# Editing a minibinder against a STAS/SEC14 domain protein

An arginine on a loop gives this site its character, offering both a long flank to pack against and a positive charge. It lies beside a stretch of aromatic and aliphatic side chains on the target, a STAS/SEC14 domain-containing protein from Alphaproteobacteria.

Target sequence: MIRHDLSQWPLVLSAARDSMSPEEQLAFLSDWTSWLDRGEPFSTLRVFTDVDALERPEGSAREARAWLQSNGERIKRLVIGMATVVPASALEEMSRMNAEKLYGVPAQIFDEANEATMWLASVSAVRGKPVHMGHVLRSLTDLCRPS

Starting minibinder, 94 residues: EDPADRRYRRRLRRLRPRLRRRLRRLLGYASVLIFFFLGDDFVDFMFDLLVIALEEAEEEDEEEIVEFFVAAIYYFGGDEEEAEAFLRRARRRR

Backbone model:
Amino acid sequence: MIRHDLSQWPLVLSAARDSMSPEEQLAFLSDWTSWLDRGEPFSTLRVFTDVDALERPEGSAREARAWLQSNGERIKRLVIGMATVVPASALEEMSRMNAEKLYGVPAQIFDEANEATMWLASVSAVRGKPVHMGHVLRSLTDLCRPS
Amino acid sequence: EDPADRRYRRRLRRLRPRLRRRLRRLLGYASVLIFFFLGDDFVDFMFDLLVIALEEAEEEDEEEIVEFFVAAIYYFGGDEEEAEAFLRRARRRR
């Protein structure tokens, strides 16, 4: 399951809990399409609350690939930066992967939301767009709560 | 069913159980990051993952790991040209 909070636009907050079904992945791609359709630069902070949330849905790769091929130029043009927060147990292995090289935009992996938010604030400052740290951290706390 | 998905699953099952779990986790983490991958860095990224996968692997598993990564390239949407470029780099690693 993945949920989003756009109240801090142009910073999009997302929280993923437990494994994602193929249907949930399609909805996630549709949400991303709607954000890109706004046509404005934005940044994203994604929190994966558990290691099951890092698992790929079976049988979903073809649809994700097609979406990426259709939308990749807009991602490079509009996405200011990407912060990914993962469980501490996954940090060492995932940090060995070069997310910025892969995405072509500023990207970094963290195991704490406060540190990720501070990094995104620094990346966004070049664009003159303030980040309200207290508001972001409260929104993330609410977004990460179990339903 | 997509032939790339079938090839990926078949190669994954050919791996010994402990190696299979490790590579499934590695590629699972990678897929979170690959979500937005485009263009020329895909082969380089997959090669970096291969290097990680081989660090603790036994010599007898190396060929099967390379074949698993070729299947993974197609699974993530790579084409024959990208798979061949990957293989050329893997051969030169020695």

Every structure and binding effect described here was computed, and none was measured. Each mutant was built on the current lead, initially the starting design, and compared with it.

## D2S

Binder D2, in the N-terminal loop, formed a salt bridge with target R62. With serine there, the mutant ranked about the same and was set aside. S2 kept no steady contact, suggesting that the bridge contributed little.

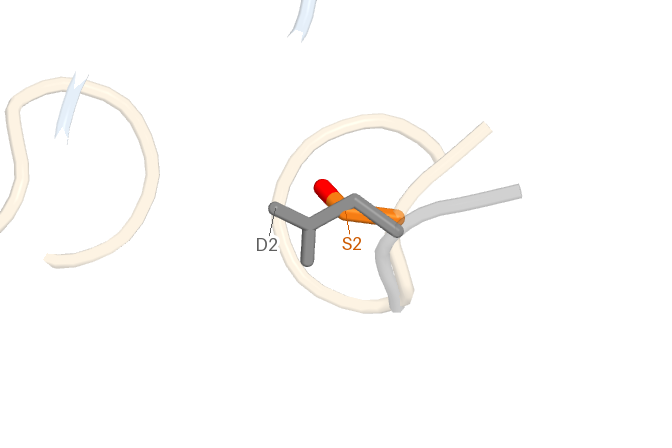
D2S, with the old side chain in gray overlaid on the new one in orange; target residues, otherwise blue, are too distant to appear. Only one of the repeated predictions is pictured each time, with dashes for its possible hydrogen bonds; the text goes by what most predictions agree on, which may be fewer bonds.

## F36W

Tryptophan replaced F36, which lay against target M82 from the loop after binder helix 2. Computed binding held steady, and phenylalanine stayed. W36 met target F28 instead, while binder F37 picked up target L68, so the gains may have offset the loss.

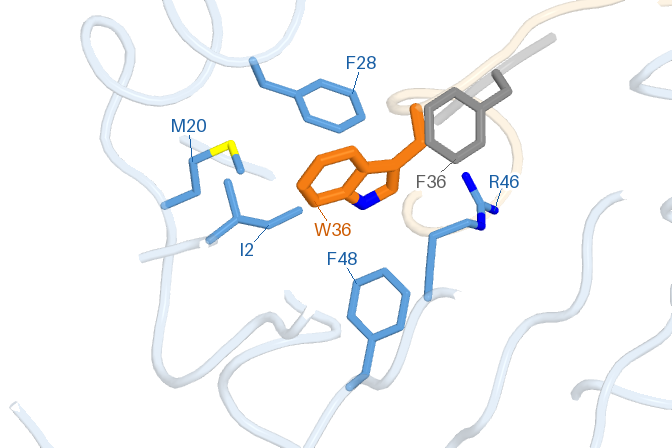
F36W overlaid on the earlier binder, near target F28, R46 and F48.

## F35L

In the same loop, F35 rested on target F28 and L29 and was changed to leucine. Predicted affinity hardly moved, leaving the current lead in place. L35 touched target Q25 instead, so a ring seemed dispensable here.

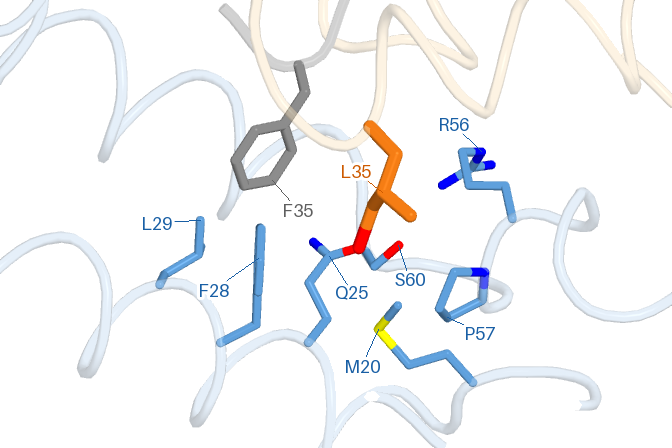
F35L among target residues including Q25, F28 and L29.

## Y75F

Y75, on binder helix 4, leaned on the loop arginine, target R56. Removing its hydroxyl made no real difference in silico, and the edit was dropped. F75 packed against the same arginine, implying that the hydroxyl had added little.

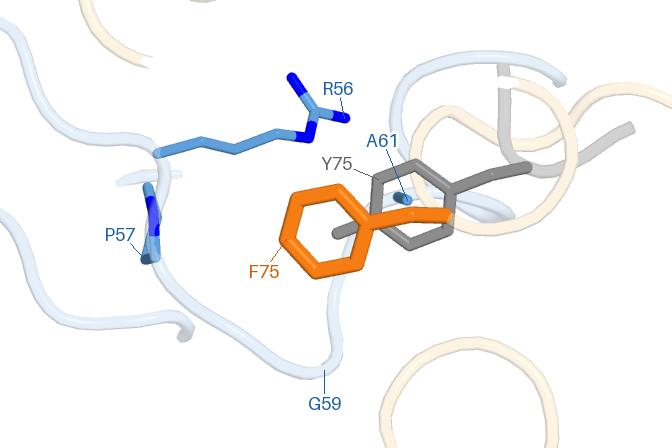
Y75F beside target R56, P57, G59 and A61.

## Y75E

Glutamate then replaced the same tyrosine against target R56. This mutant ranked higher and became the current lead. E75 still lay along R56 and now formed a salt bridge with it, although binder F45 lost target M97. Since the two rings had performed alike, the complementary charge was the likely benefit.

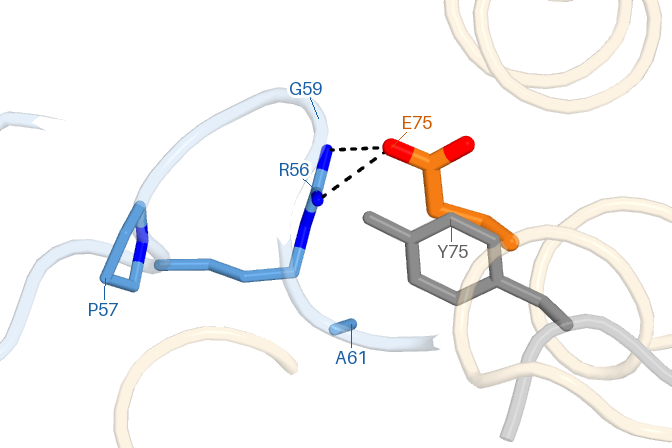
Y75E beside target R56, P57, G59 and A61.

## L38I

Binder loop residue L38, which touched target G72, I75, K76 and G104, became isoleucine. The ranking was essentially unchanged, and leucine was retained. The beta-branched isomer reached only K76, which suggested that the wider packing was not critical.

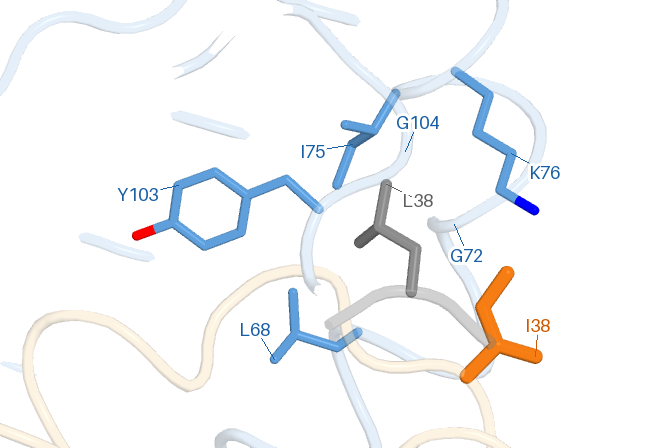
L38I with target G72, I75, K76 and G104 nearby.

## Y8E

On binder helix 1, Y8 also packed against target R56 and was exchanged for glutamate. Computed binding went down, and the edit was discarded. E8 found no stable partner, binder E75 lost both its packing and its bridge to R56, and binder D2 lost target R62. The ring may have held the arginine where E75 could reach it.

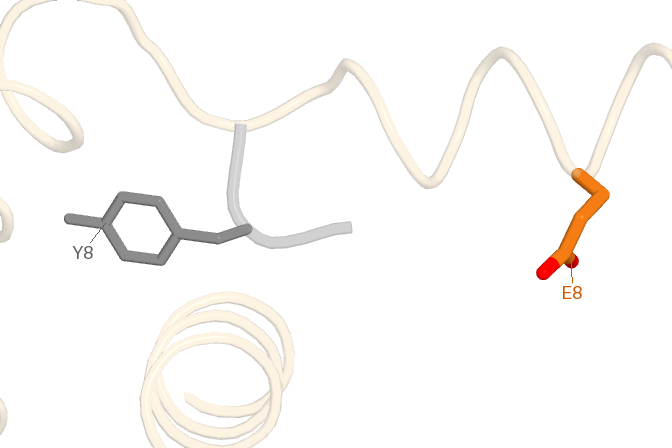
Y8E overlaid on the earlier binder, with no target residue close enough to draw.

## Y8F

Phenylalanine was next substituted for Y8, removing only the hydroxyl from the ring against target R56. The mutant performed on a par with the current lead and was not adopted. F8 preserved the contact, consistent with the ring being the useful part.

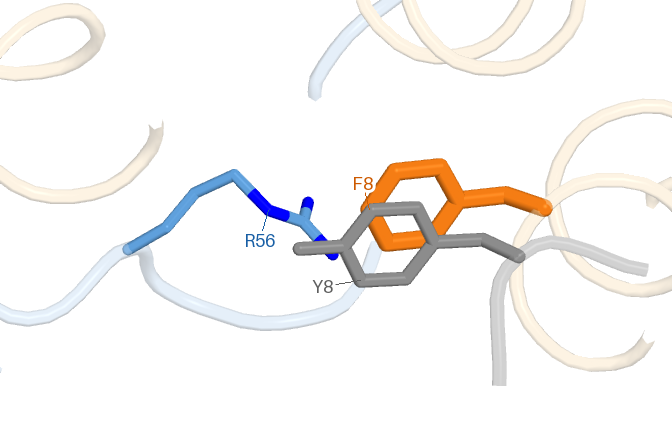
Y8F next to target R56.

## E55M

E55, on binder helix 3, was paired with target R96 before the change to methionine. Predicted affinity stayed level, so glutamate remained. M55 made no lasting contact. The lost salt bridge was apparently worth little, as is common when water competes for both charges.

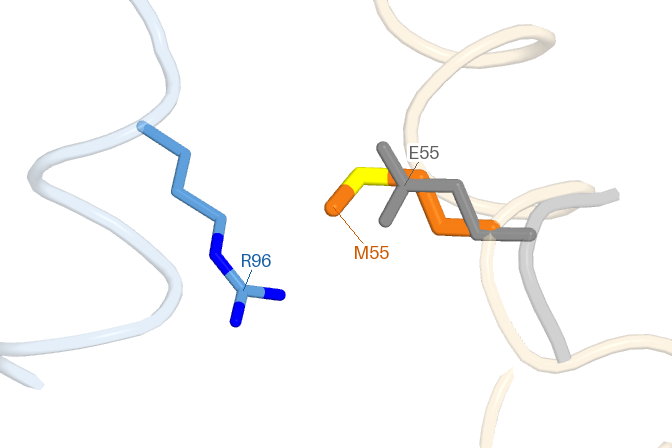
E55M next to target R96.

## I34L

I34, at the end of binder helix 2, only grazed target L68. Swapping it for leucine left the ranking much as it was, and isoleucine stayed. L34 brushed L68 just as lightly, which probably explains the indifference.

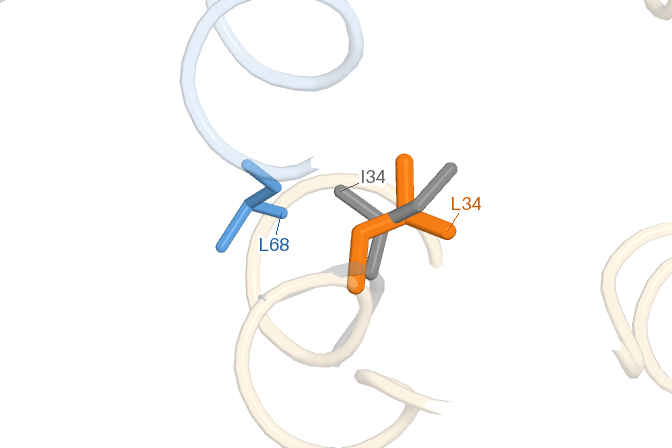
I34L near target L68.

## F76N

Asparagine replaced F76, which covered target R56 and A61 from binder helix 4. The mutant underperformed in silico and was rejected. N76 still touched A61 and hydrogen-bonded to R56, but that bond presumably could not repay the loss of a large nonpolar surface.

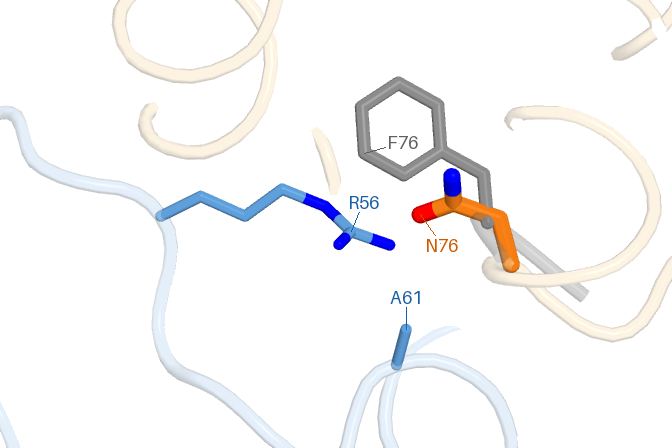
F76N with target R56 and A61.

## F36M

Binder loop residue F36, against target M82, was changed this time to methionine. Computed binding was comparable, and the current lead stood. The flexible chain kept M82 and also reached target W32 and Y103. Together with the tryptophan result, this suggested a region tolerant of various large hydrophobic shapes.

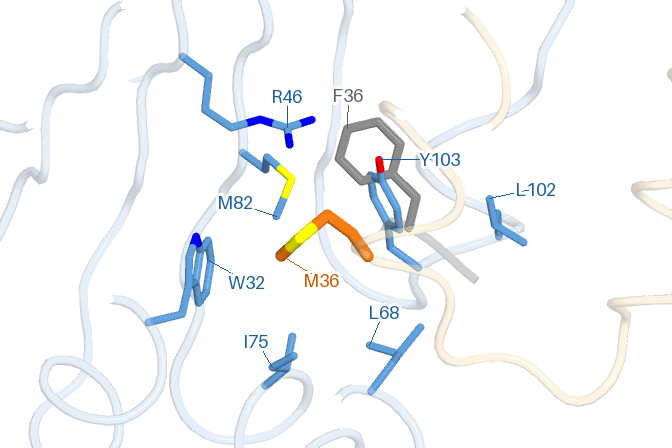
F36M among target residues including W32, M82 and Y103.

## F76L

Leucine took the place of binder F76 against target R56 and A61. This mutant ranked alongside the current lead without displacing it. L76 kept only A61, and binder E75 stopped packing on R56, while binder Y8 gained a hydrogen bond to R56 and binder F35 reached target W67. Leucine and asparagine are similar in size, so nonpolar character probably mattered more than aromaticity.

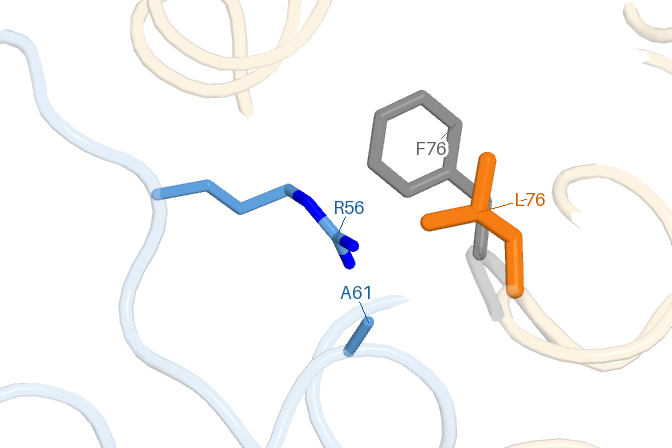
F76L with target R56 and A61.

## D48N

D48, on binder helix 3, formed a salt bridge with target K101 and was converted to its neutral amide. Predicted affinity increased, and the edit joined Y75E in the current lead. N48 had no steady target contact in this model, so the contacts do not explain the gain. One possibility is that an amide was easier than a carboxylate to accommodate near the hydrophobic interface.

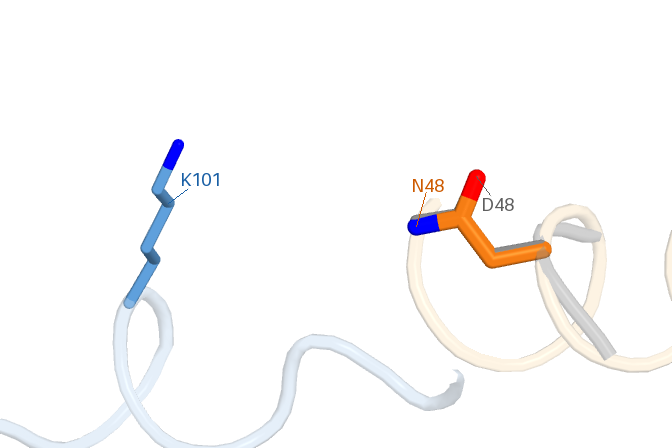
D48N near target K101.

## V32E

V32, on binder helix 2, nestled against target F48, L54 and M94. With glutamate there, computed binding went down sharply, and valine was kept. E32 formed salt bridges with target R46 and R56 and still touched F48 and L54, but not M94. Binder F36 gained target I75, while binder D2, Y8 and Y29 lost target R62, R56 and M97, respectively. Burying a charge among nonpolar groups probably cost more than the bridges returned.

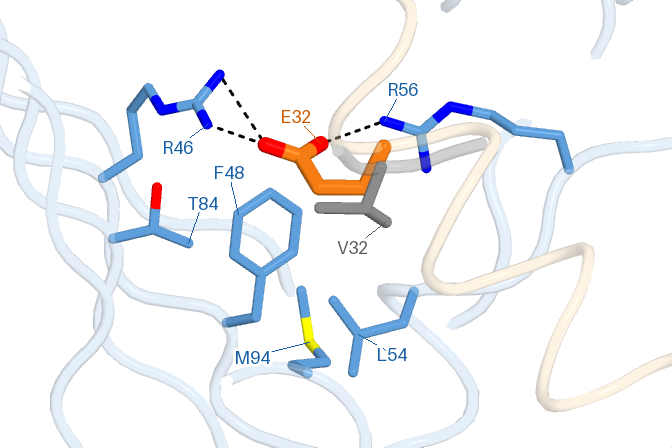
V32E surrounded by target R46, F48, L54, R56, T84 and M94.

## E82D

E82, on binder helix 5, was paired with target R65 and was shortened to aspartate. The mutant outperformed the current lead in silico and replaced it. D82 made no steady contact, and binder D2 moved its salt bridge from target R62 to R65 while packing against R62. Binder F36 traded target R46 for I75, and binder F37 lost target L102. The benefit may have been indirect, but no single contact accounts for it.

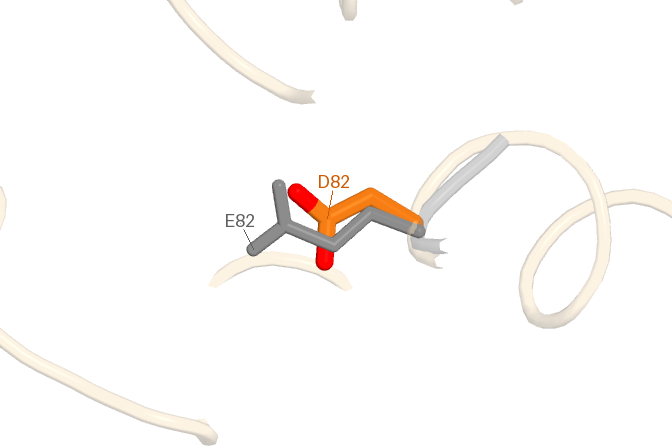
E82D overlaid on the earlier binder, with no target residue close enough to draw.

## V32E on D48N/Y75E/E82D

Glutamate was tried again at binder V32, which now made a backbone hydrogen bond to target R46 besides touching F48, L54 and M94. The mutant ranked far lower and was discarded. E32 again bridged to target R46 and R56 and gave up M94. Binder D5 and S31 gained hydrogen bonds to the target backbone, binder Y29 exchanged target M97 for V51, and binder D2 lost target R62 and R65. The repeat strengthened the inference that this hydrophobic patch tolerates a charge poorly.

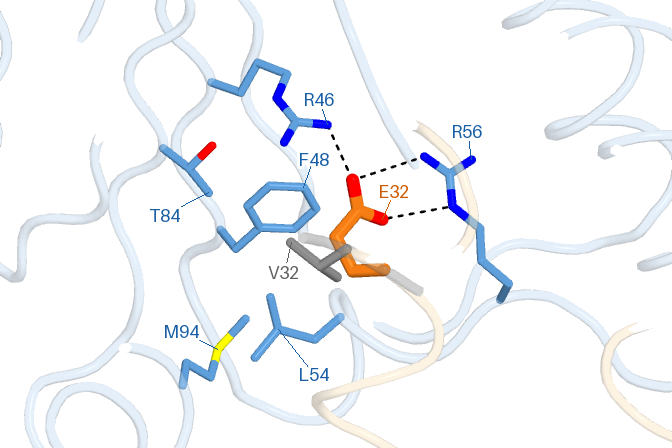
V32E in the D48N/Y75E/E82D background, with target R46, F48, L54, R56, T84 and M94.

## D48N/Y75E/E82D

The best design carried D48N/Y75E/E82D and ranked far higher than the start, with a confidently predicted interface. In its model, binder N48 hydrogen-bonded to the backbone of target R96 and M97, and binder E75 bridged to both target R56 and R65.

Final sequence: EDPADRRYRRRLRRLRPRLRRRLRRLLGYASVLIFFFLGDDFVDFMFNLLVIALEEAEEEDEEEIVEFFVAAIYEFGGDEEDAEAFLRRARRRR

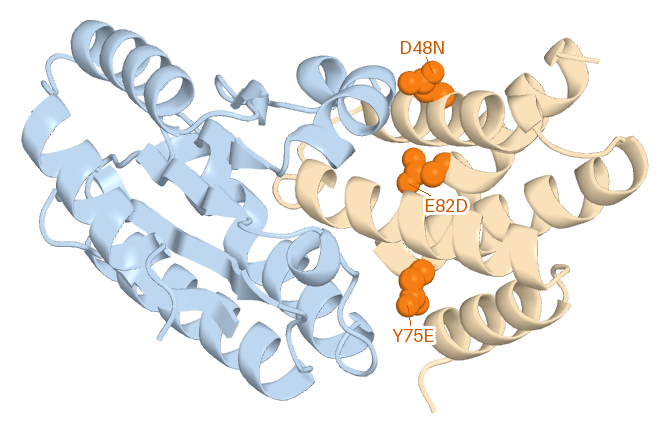
The final complex, with the target in pale blue, the binder in pale orange and the side chains of D48N/Y75E/E82D as orange spheres.

## What this target wants from a binder

The predictions favored a hydrophobic core on binder helix 2, with Y29, V32 and L33 covering target F48, L54, M94 and M97. Of these binder positions only 32 was edited, so the case for the others rests on modelled contacts, as it does for binder F45, L49 and I52 around target M97. The binder loop at positions 35 to 38 extended this surface and accepted each hydrophobic replacement tried.

Around target R56, the predictions favored a ring at binder position 8, a sizeable nonpolar side chain at 76 and glutamate at 75. They also preferred asparagine at 48 and aspartate at 82, for less obvious reasons.

They argued against glutamate at binder positions 32 and 8, and against asparagine at 76. Salt bridges alone were a poor guide, since several could be removed without predicted cost. The added charge that raised computed binding was one that paired with the target's arginine while keeping the packing its predecessor had made.